Substitutions in a minibinder against a HicA family toxin

The surface this binder covers is made of a helix rich in basic residues, neighbouring strands with aromatic side chains, and adjoining loops. It belongs to a bacterial HicA family toxin from a type II toxin-antitoxin system. The binder has 68 residues and meets the target mainly through its third and fourth helices. All structures and effects on binding described here are computed, and none is measured.

Target sequence: MATLKIRDINKALLKKGFFSQESDHTFFYLFVNGQKTSIWTKYSHGEKEIGNPLIAQMASQTKLEKDQFMDLIRCPLSKEKYIDILKNNGHIK

Starting binder: DDEKVDKFEEILKERANEELYERAKKYRDNPLLRFFVSQFLAKQDDMEDDDDLIKETAEIIFEILDNQ

Folding the sequences together gives this model.
């Protein structure tokens, strides 16, 4: 069973090129070279940790397999490698 | 909103570097800066122990503003 702390998600996404926006949810939008991409994710307010269902949802939104998303949050997947994955899969230019 | 921009400039001066502080002052009257500062401060607690994250997040803001 995997869980991720919201604080760790926030720190990792900010390090990997996402910019956060607070509204009815916390949204993260990926920017590359100052330009907003089509890549985003979100989570509901009030959570301190998320489990497998929400992890899978956020992985899908960031265009990653679950294990790649875990690596993004827990740091072995670097910003540069993440952007390469997105380019290779055709999700960004 | 002036209070939030003042706070942002103070954070950059104390925890980032003089170059980022001066860039914040350059953009002070830009309405997009005020929006991005509001969002930056909403995540301030998550950056409390990581000065490099403060710098990186501020750099994203200024990259966005430079491309306007």
């Amino acid at each position: 069973m995997a869980t991720l702390k919201i604080r760790d998600i926030n720190k990792a996404l900010l390090k990997k090129g996402f910019f956060s926006q607070e509204s009815d949810h916390t949204f993260f939008y990926l920017f590359v070279n100052g330009q907003k991409t089509s890549i985003w994710t979100k989570y509901s307010h009030g959570e301190k940790e998320i489990g497998n269902p929400l992890i899978a949802q956020m992985a899908s939104q960031t265009k990653l397999e679950k294990d790649q998303f875990m690596d993004l949050i827990r740091c072995p997947l670097s910003k540069e490698k993440y952007i390469d994955i997105l380019k290779n899969n055709g999700h960004i230019k | 909103d002036d209070e939030k921009v003042d706070k942002f400039e103070e954070i950059l001066k104390e925890r980032a570097n003089e170059e980022l502080y001066e860039r914040a002052k350059k953009y002070r009257d830009n309405p997009l800066l005020r929006f991005f500062v509001s969002q930056f401060l909403a995540k301030q607690d998550d950056m409390e122990d990581d000065d490099d994250l403060i710098k990186e997040t501020a750099e994203i803001i200024f990259e966005i503003l430079d491309n306007q």

Each mutant is made from the running best and compared with it, beginning with the starting binder. Substitutions always refer to the binder.

What does L53W do in the binder's fourth helix? The mutant is predicted to bind much more weakly. Leu53 rests against Lys11, Leu14 and Lys15 of the target helix, where the hydrocarbon stems of the lysines can help surround a nonpolar side chain. With tryptophan there is no reliable placement of the binder, perhaps because the double ring is too large for this site.

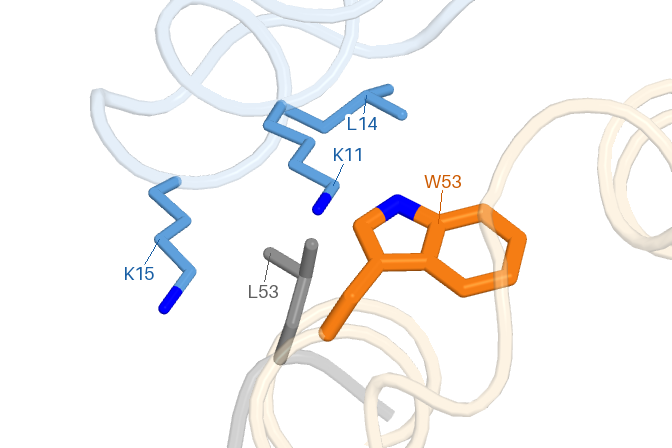
L53W beside target Lys11, Leu14 and Lys15, with the old side chain gray, the new one orange and the target's residues blue. These views use one predicted model apiece and draw its polar contacts as dashes; the text counts only contacts that most of the models share.

How does D49A, in the loop before the fourth helix, fare with I60Y in that helix? Predicted binding is much weaker. Asp49 forms salt bridges with the target's Arg7 and Lys11, while Ile60 lies against its Gly17 and Phe19. Alanine removes a charge and tyrosine adds bulk, but the mutant's pose is uncertain and either could be responsible.

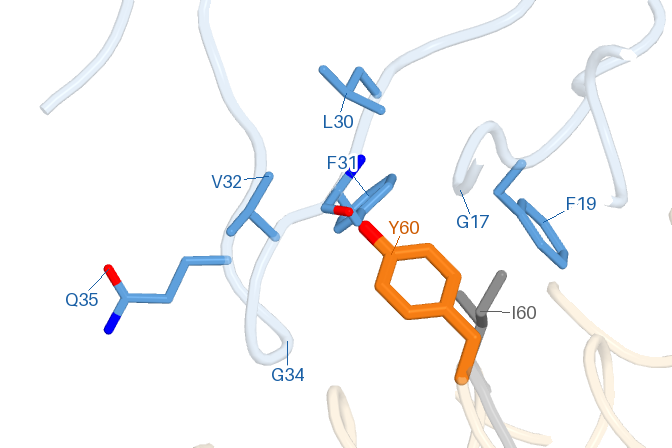
I60Y laid onto the earlier design's pose, near target Gly17, Phe19 and Phe31.

What follows from D46G in the third helix together with D49E? This pair is predicted to bind more weakly, with no dependable pose. Asp46 makes a salt bridge to target Arg7 and both touches and hydrogen-bonds to target Asn10. Glycine gives up that side chain and tends to loosen helices, while glutamate keeps the charge at 49 but extends its reach. Their effects cannot be separated.

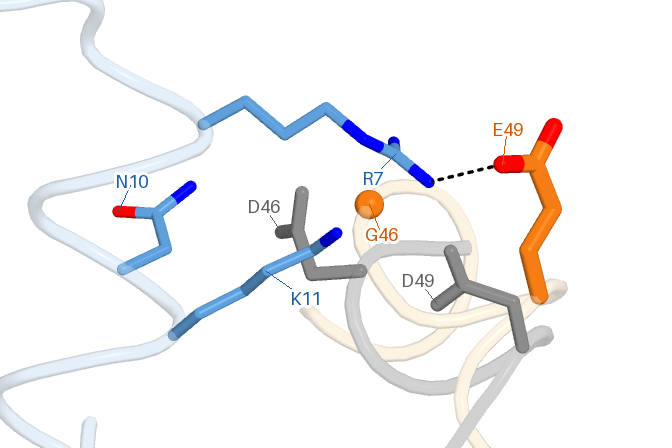
D46G and D49E near target Arg7, Asn10 and Lys11.

What about L53E? The mutant is predicted to bind far more weakly and has no settled position on the target. An acid might seem to suit the target's Lys11 and Lys15, but leucine also covers its Leu14. Taken with the tryptophan result, this suggests that the site favors a nonpolar side chain of moderate size.

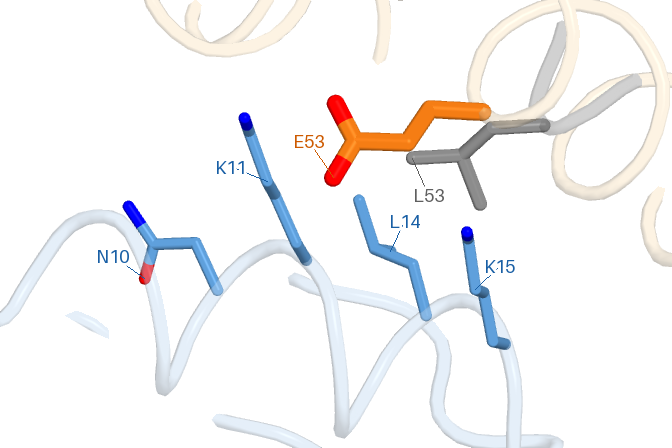
L53E among target Asn10, Lys11, Leu14 and Lys15.

How does the loop substitution D50N combine with I60V? Together they are predicted to bind more weakly. Asparagine lacks the charge with which Asp50 pairs with target Lys15, and valine is one carbon shorter than the isoleucine beside target Gly17 and Phe19. Without a trustworthy pose or either single mutant, the cause stays open.

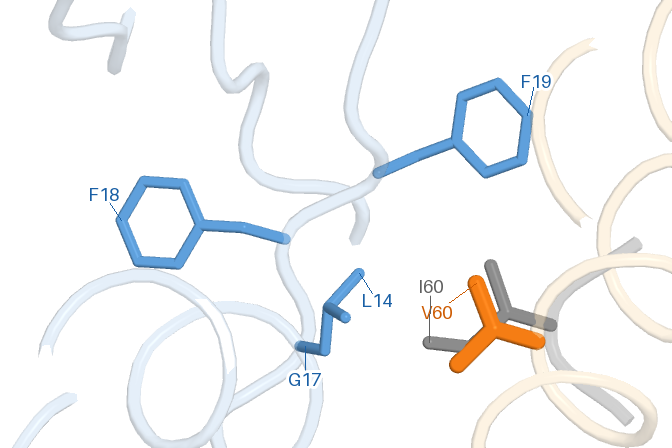
I60V near target Leu14, Gly17, Phe18 and Phe19.

What happens when D49T accompanies I60Y? The result is much weaker predicted binding, again with an uncertain pose. Threonine is polar but cannot replace the salt bridges from Asp49 to target Arg7 and Lys11. Both mutants carrying Tyr60 also lose that charge, so neither shows what the tyrosine does alone.

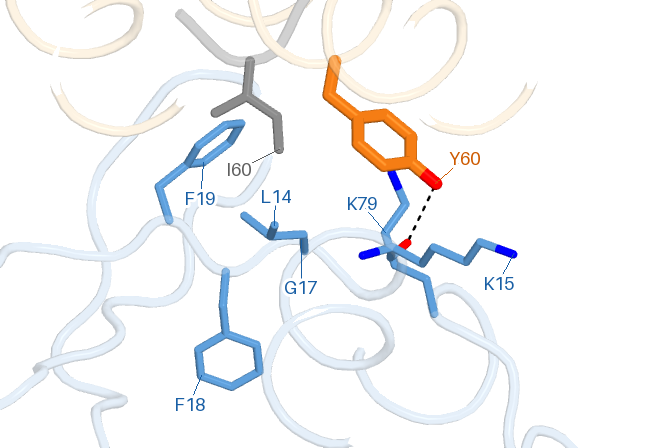
I60Y near target Leu14, Gly17 and Phe19.

What is the effect of K43Y in the third helix with N67T near the binder's end? The mutant is predicted to bind much more weakly. The binder's Lys43 lies along target Asn10 and Ser20 and forms a salt bridge with Glu22, which tyrosine cannot do. Asn67 hydrogen-bonds to the backbone of target Asn33, and threonine has less reach. Either change could matter, and no reliable pose emerges to distinguish them.

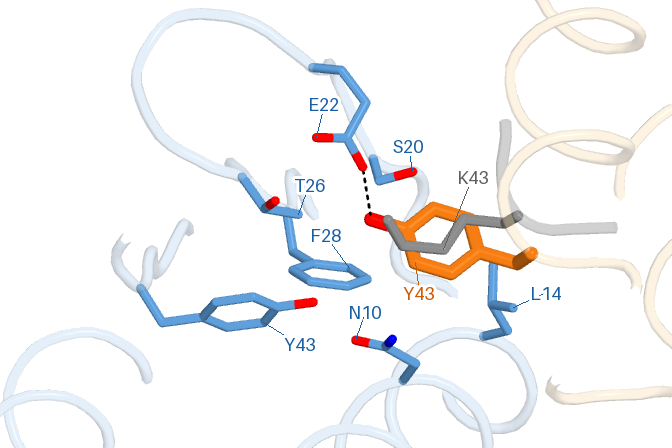
K43Y near target Asn10, Leu14, Ser20 and Glu22.

What does E56A do in the fourth helix? It is predicted to bind much more tightly, and becomes the running best. Glu56 only grazes target Lys15, and alanine makes no lasting contact, so the contacts do not explain the gain. Alanine favors helices and removes one charge from a very acidic stretch, which may steady this part of the binder.

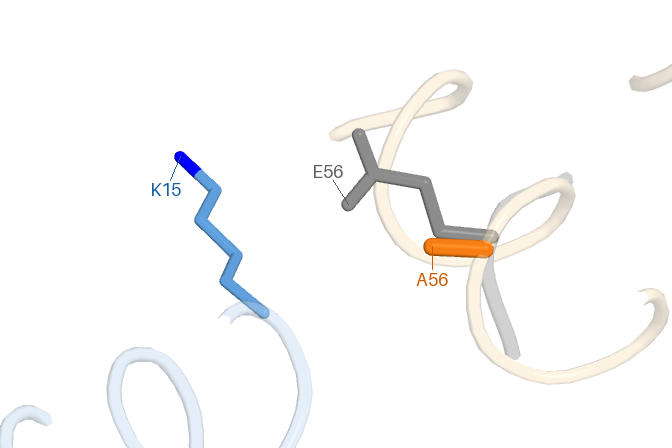
E56A near target Lys15.

With Ala56 in place, how does I60N fare? This mutant is predicted to bind more tightly and is carried forward. Where isoleucine lay against target Gly17 and Phe19, asparagine hydrogen-bonds to the Gly17 backbone, which a small amide is well suited to reach.

Other contacts shift too. The binder's Glu63 now touches target Asn33, and Asn67 trades its bond to Asn33 for contact with Gly34 and a backbone hydrogen bond to Gln35. Binder Thr57 leaves target Phe19. The gain may reflect this reseating of the helix as much as the new bond at 60.

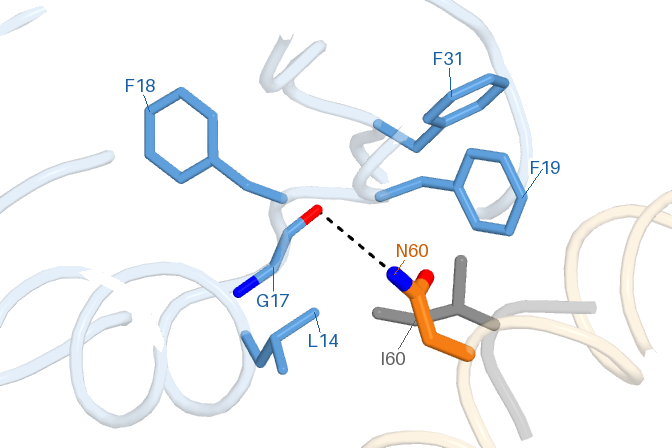
I60N beside target Gly17, Phe18 and Phe19.

What comes of D52E, early in the fourth helix? Predicted binding is about the same, and the substitution is not kept. Neither acid has a persistent contact with the target, so the extra carbon probably has little to affect.

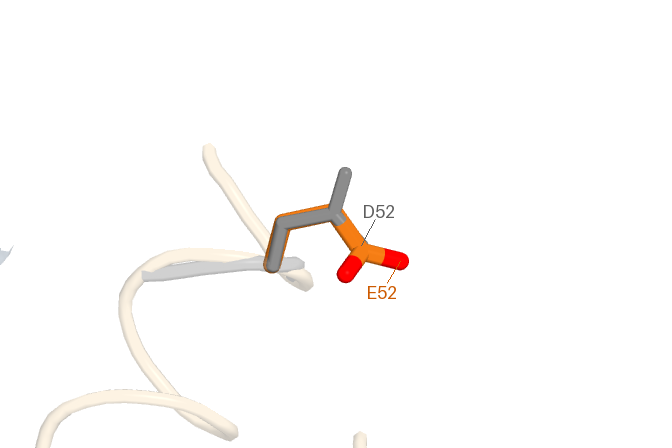
D52E, with no target residue close enough to be drawn.

How do A42K in the third helix and T57V in the fourth fare together? The pair is predicted to bind more tightly, and both join the running best. Ala42 hardly reaches target Glu22, whereas lysine lies against it, bringing an opposite charge nearby without a definite salt bridge. Valine replaces the hydroxyl of Thr57 with a methyl group, and a glancing contact with target Leu14 becomes nonpolar packing. Binder Lys43 also gains contact with Leu14. Both substitutions suit their neighbours, and neither can take the credit alone.

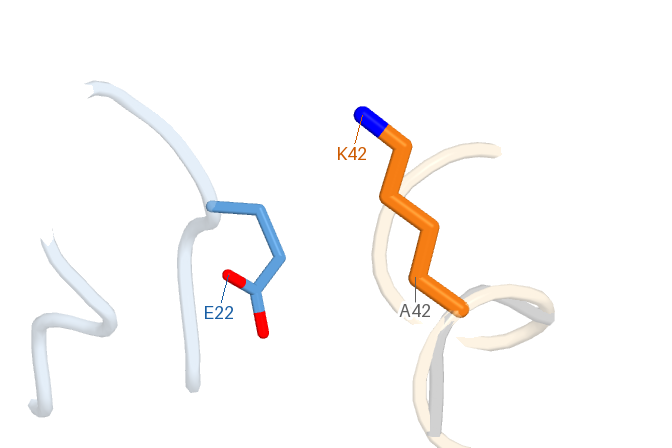
A42K beside target Glu22.

What happens with K43V plus I64V, late in the fourth helix? The mutant is predicted to bind more weakly. Val43 still touches target Leu14 but loses the lysine's contacts with Asn10 and Ser20 and its salt bridge to Glu22. Val64 retains the isoleucine's contacts with target Phe31 and Gly34 and adds Phe19. Among other shifts, the hydrogen bond from binder Asn60 moves from the backbone of target Gly17 to that of Leu14. The losses at 43 look the likelier cause, though this pair alone cannot establish it.

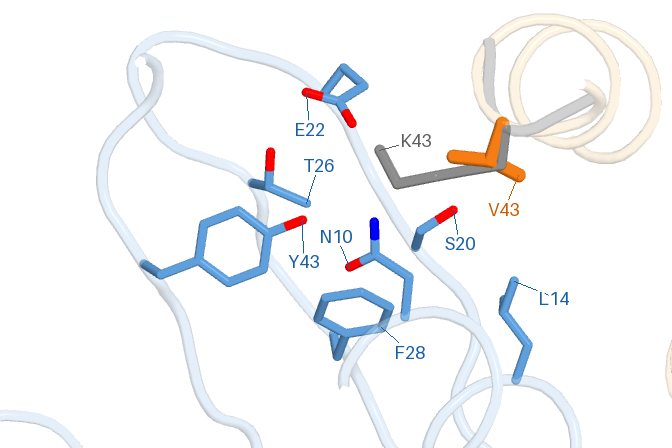
K43V near target Asn10, Leu14, Ser20 and Glu22.

What does L53F do? It is predicted to bind more weakly. Phenylalanine touches the same target residues as leucine, Lys11, Leu14 and Lys15. Some contacts appear elsewhere, but binder Asp45 and Asp46 lose their bonds to target Arg7, and binder Lys43 leaves target Ser20. The ring may nudge the binder out of position, consistent with leucine faring better than tryptophan or glutamate too.

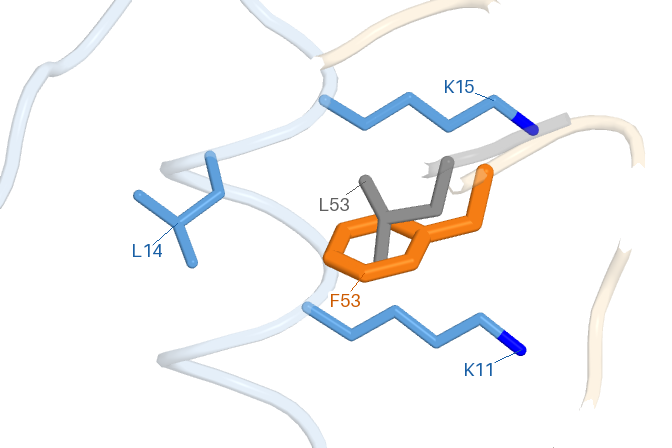
L53F against target Lys11, Leu14 and Lys15.

How does F36W fare in the third helix? The mutant is predicted to bind far more weakly. Phe36 rests on target Phe19, and tryptophan touches both Phe19 and Phe31. Binder Asn60 and Ile64 also come to touch Phe19, but Gln39 leaves it, Asn60 loses its bond to target Gly17, and Asn67 leaves target Gly34. The larger ring may disturb how both helices sit, despite the contacts it adds.

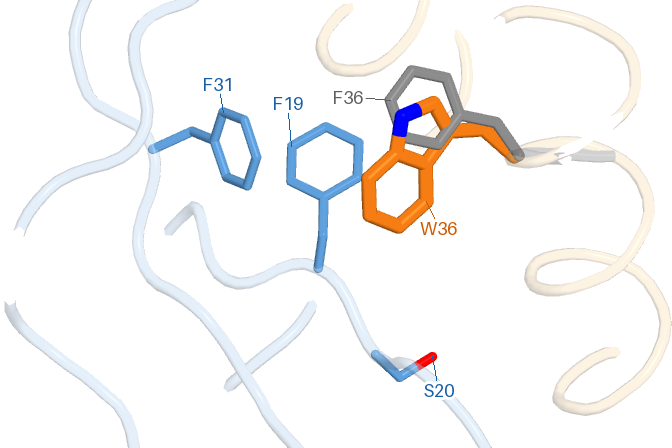
F36W near target Phe19, Ser20 and Phe31.

What does I64V do alone? Predicted binding is essentially unchanged, and the running best keeps isoleucine. Valine again touches target Phe19 as well as Phe31 and Gly34. This points to K43V as the source of the loss when the two are combined. The bond from binder Asn60 to target Gly17 also disappears here, suggesting that it is dispensable or that new contacts, such as binder Gln39 with target Ser20, compensate.

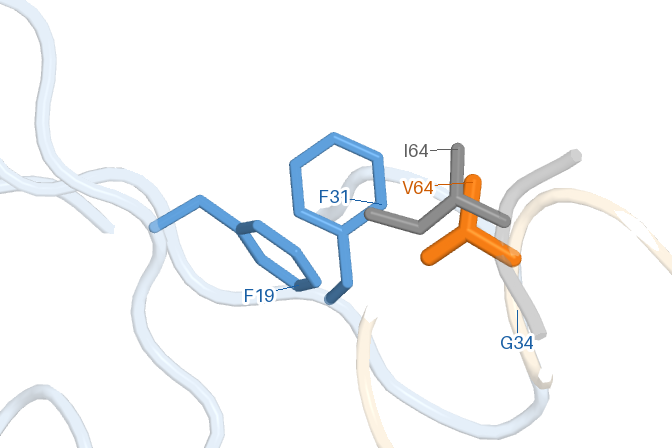
I64V beside target Phe19, Phe31 and Gly34.

What about K55A in the fourth helix? The mutant is predicted to bind about as tightly as the running best and is not adopted. Neither lysine nor alanine holds a contact with the target. Binder Asp46 gains a backbone hydrogen bond to target Arg7, with no evident benefit.

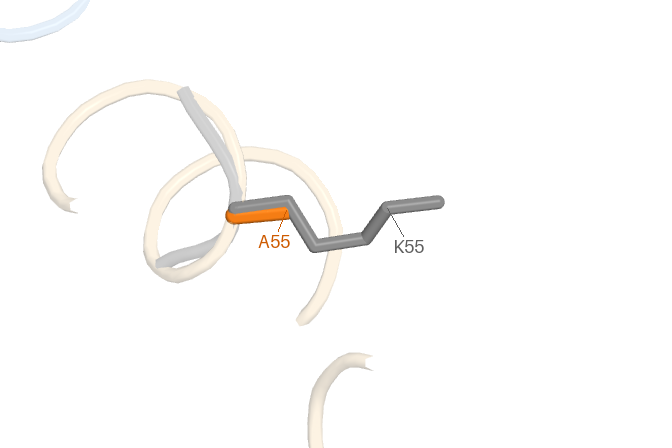
K55A, with no target residue near enough to be drawn.

How does K13R in the first helix compare? It makes no appreciable difference to predicted binding, and lysine stays. The substitution preserves a positive charge at a position where neither side chain engages the target.

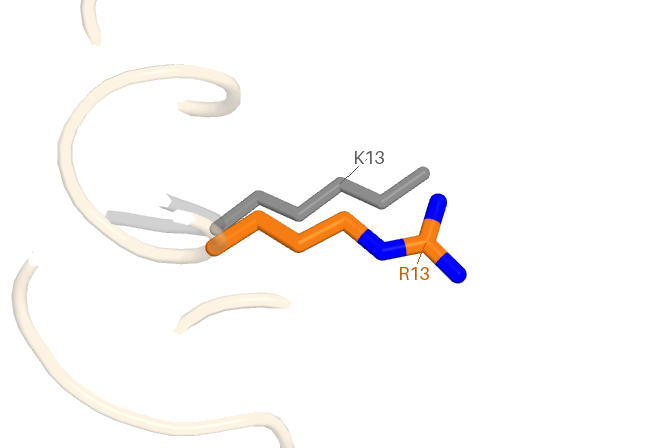
K13R, with no target residue within drawing range.

What does F36T do in the third helix? Predicted binding stays about level, so Phe36 remains. Threonine still touches target Phe19, and binder Phe35 now does too. Binder Ile61 leaves Phe19 and Glu63 leaves target Asn33 and Gly34, while Asn67 regains its bond to the Asn33 backbone. Position 36 apparently needs no aromatic ring, and accepts a smaller side chain more readily than a larger one.

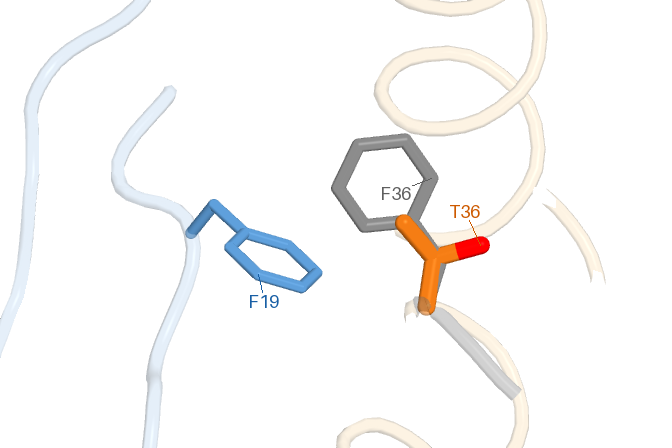
F36T beside target Phe19.

The overall best carries A42K, E56A, T57V and I60N. It is predicted to bind much more tightly than the starting binder, and its modelled interface is confident.

Final binder: DDEKVDKFEEILKERANEELYERAKKYRDNPLLRFFVSQFLKKQDDMEDDDDLIKAVAENIFEILDNQ

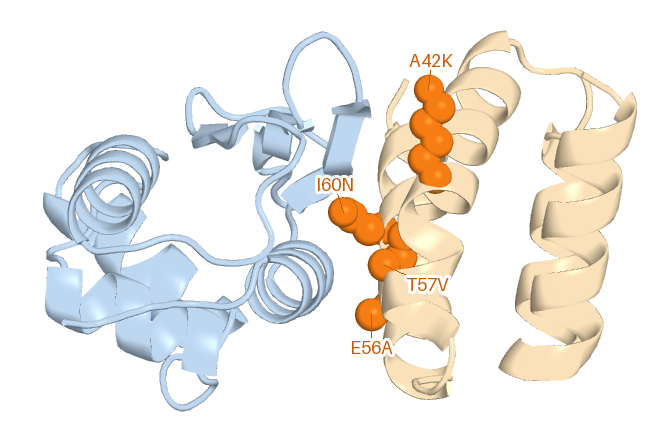
The whole final complex, with the target pale blue, the binder pale orange and the side chains that differ from the start as orange spheres.

Against the target's helix, the predictions favor moderate nonpolar side chains: Leu53 among Lys11, Leu14 and Lys15, and Val57 on Leu14. Aromatic rings and glutamate at 53 are best avoided. Binder Asp46 supplies an acid for target Arg7 and a hydrogen bond to Asn10. Mutants altering Asp46, Asp49 or Asp50 are all predicted to bind more weakly, but none of these substitutions is tested alone, and the two loop acids make no steady contact in the final model.

Near target Glu22, the predictions favor a long, positive side chain at binder position 43, supported by Gln39 bonding to the Glu22 backbone. Lys42 fits here too, although its benefit cannot be separated from that of Val57.

Around target Phe19 and Phe31, binder Phe36, Ile61 and Ile64 provide nonpolar cover. Threonine at 36 and valine at 64 are tolerated, whereas tryptophan at 36 is strongly disfavored. Along the fourth helix, the predictions favor alanine over glutamate at 56, and a small polar asparagine over isoleucine at 60, beside the backbone of target Gly17.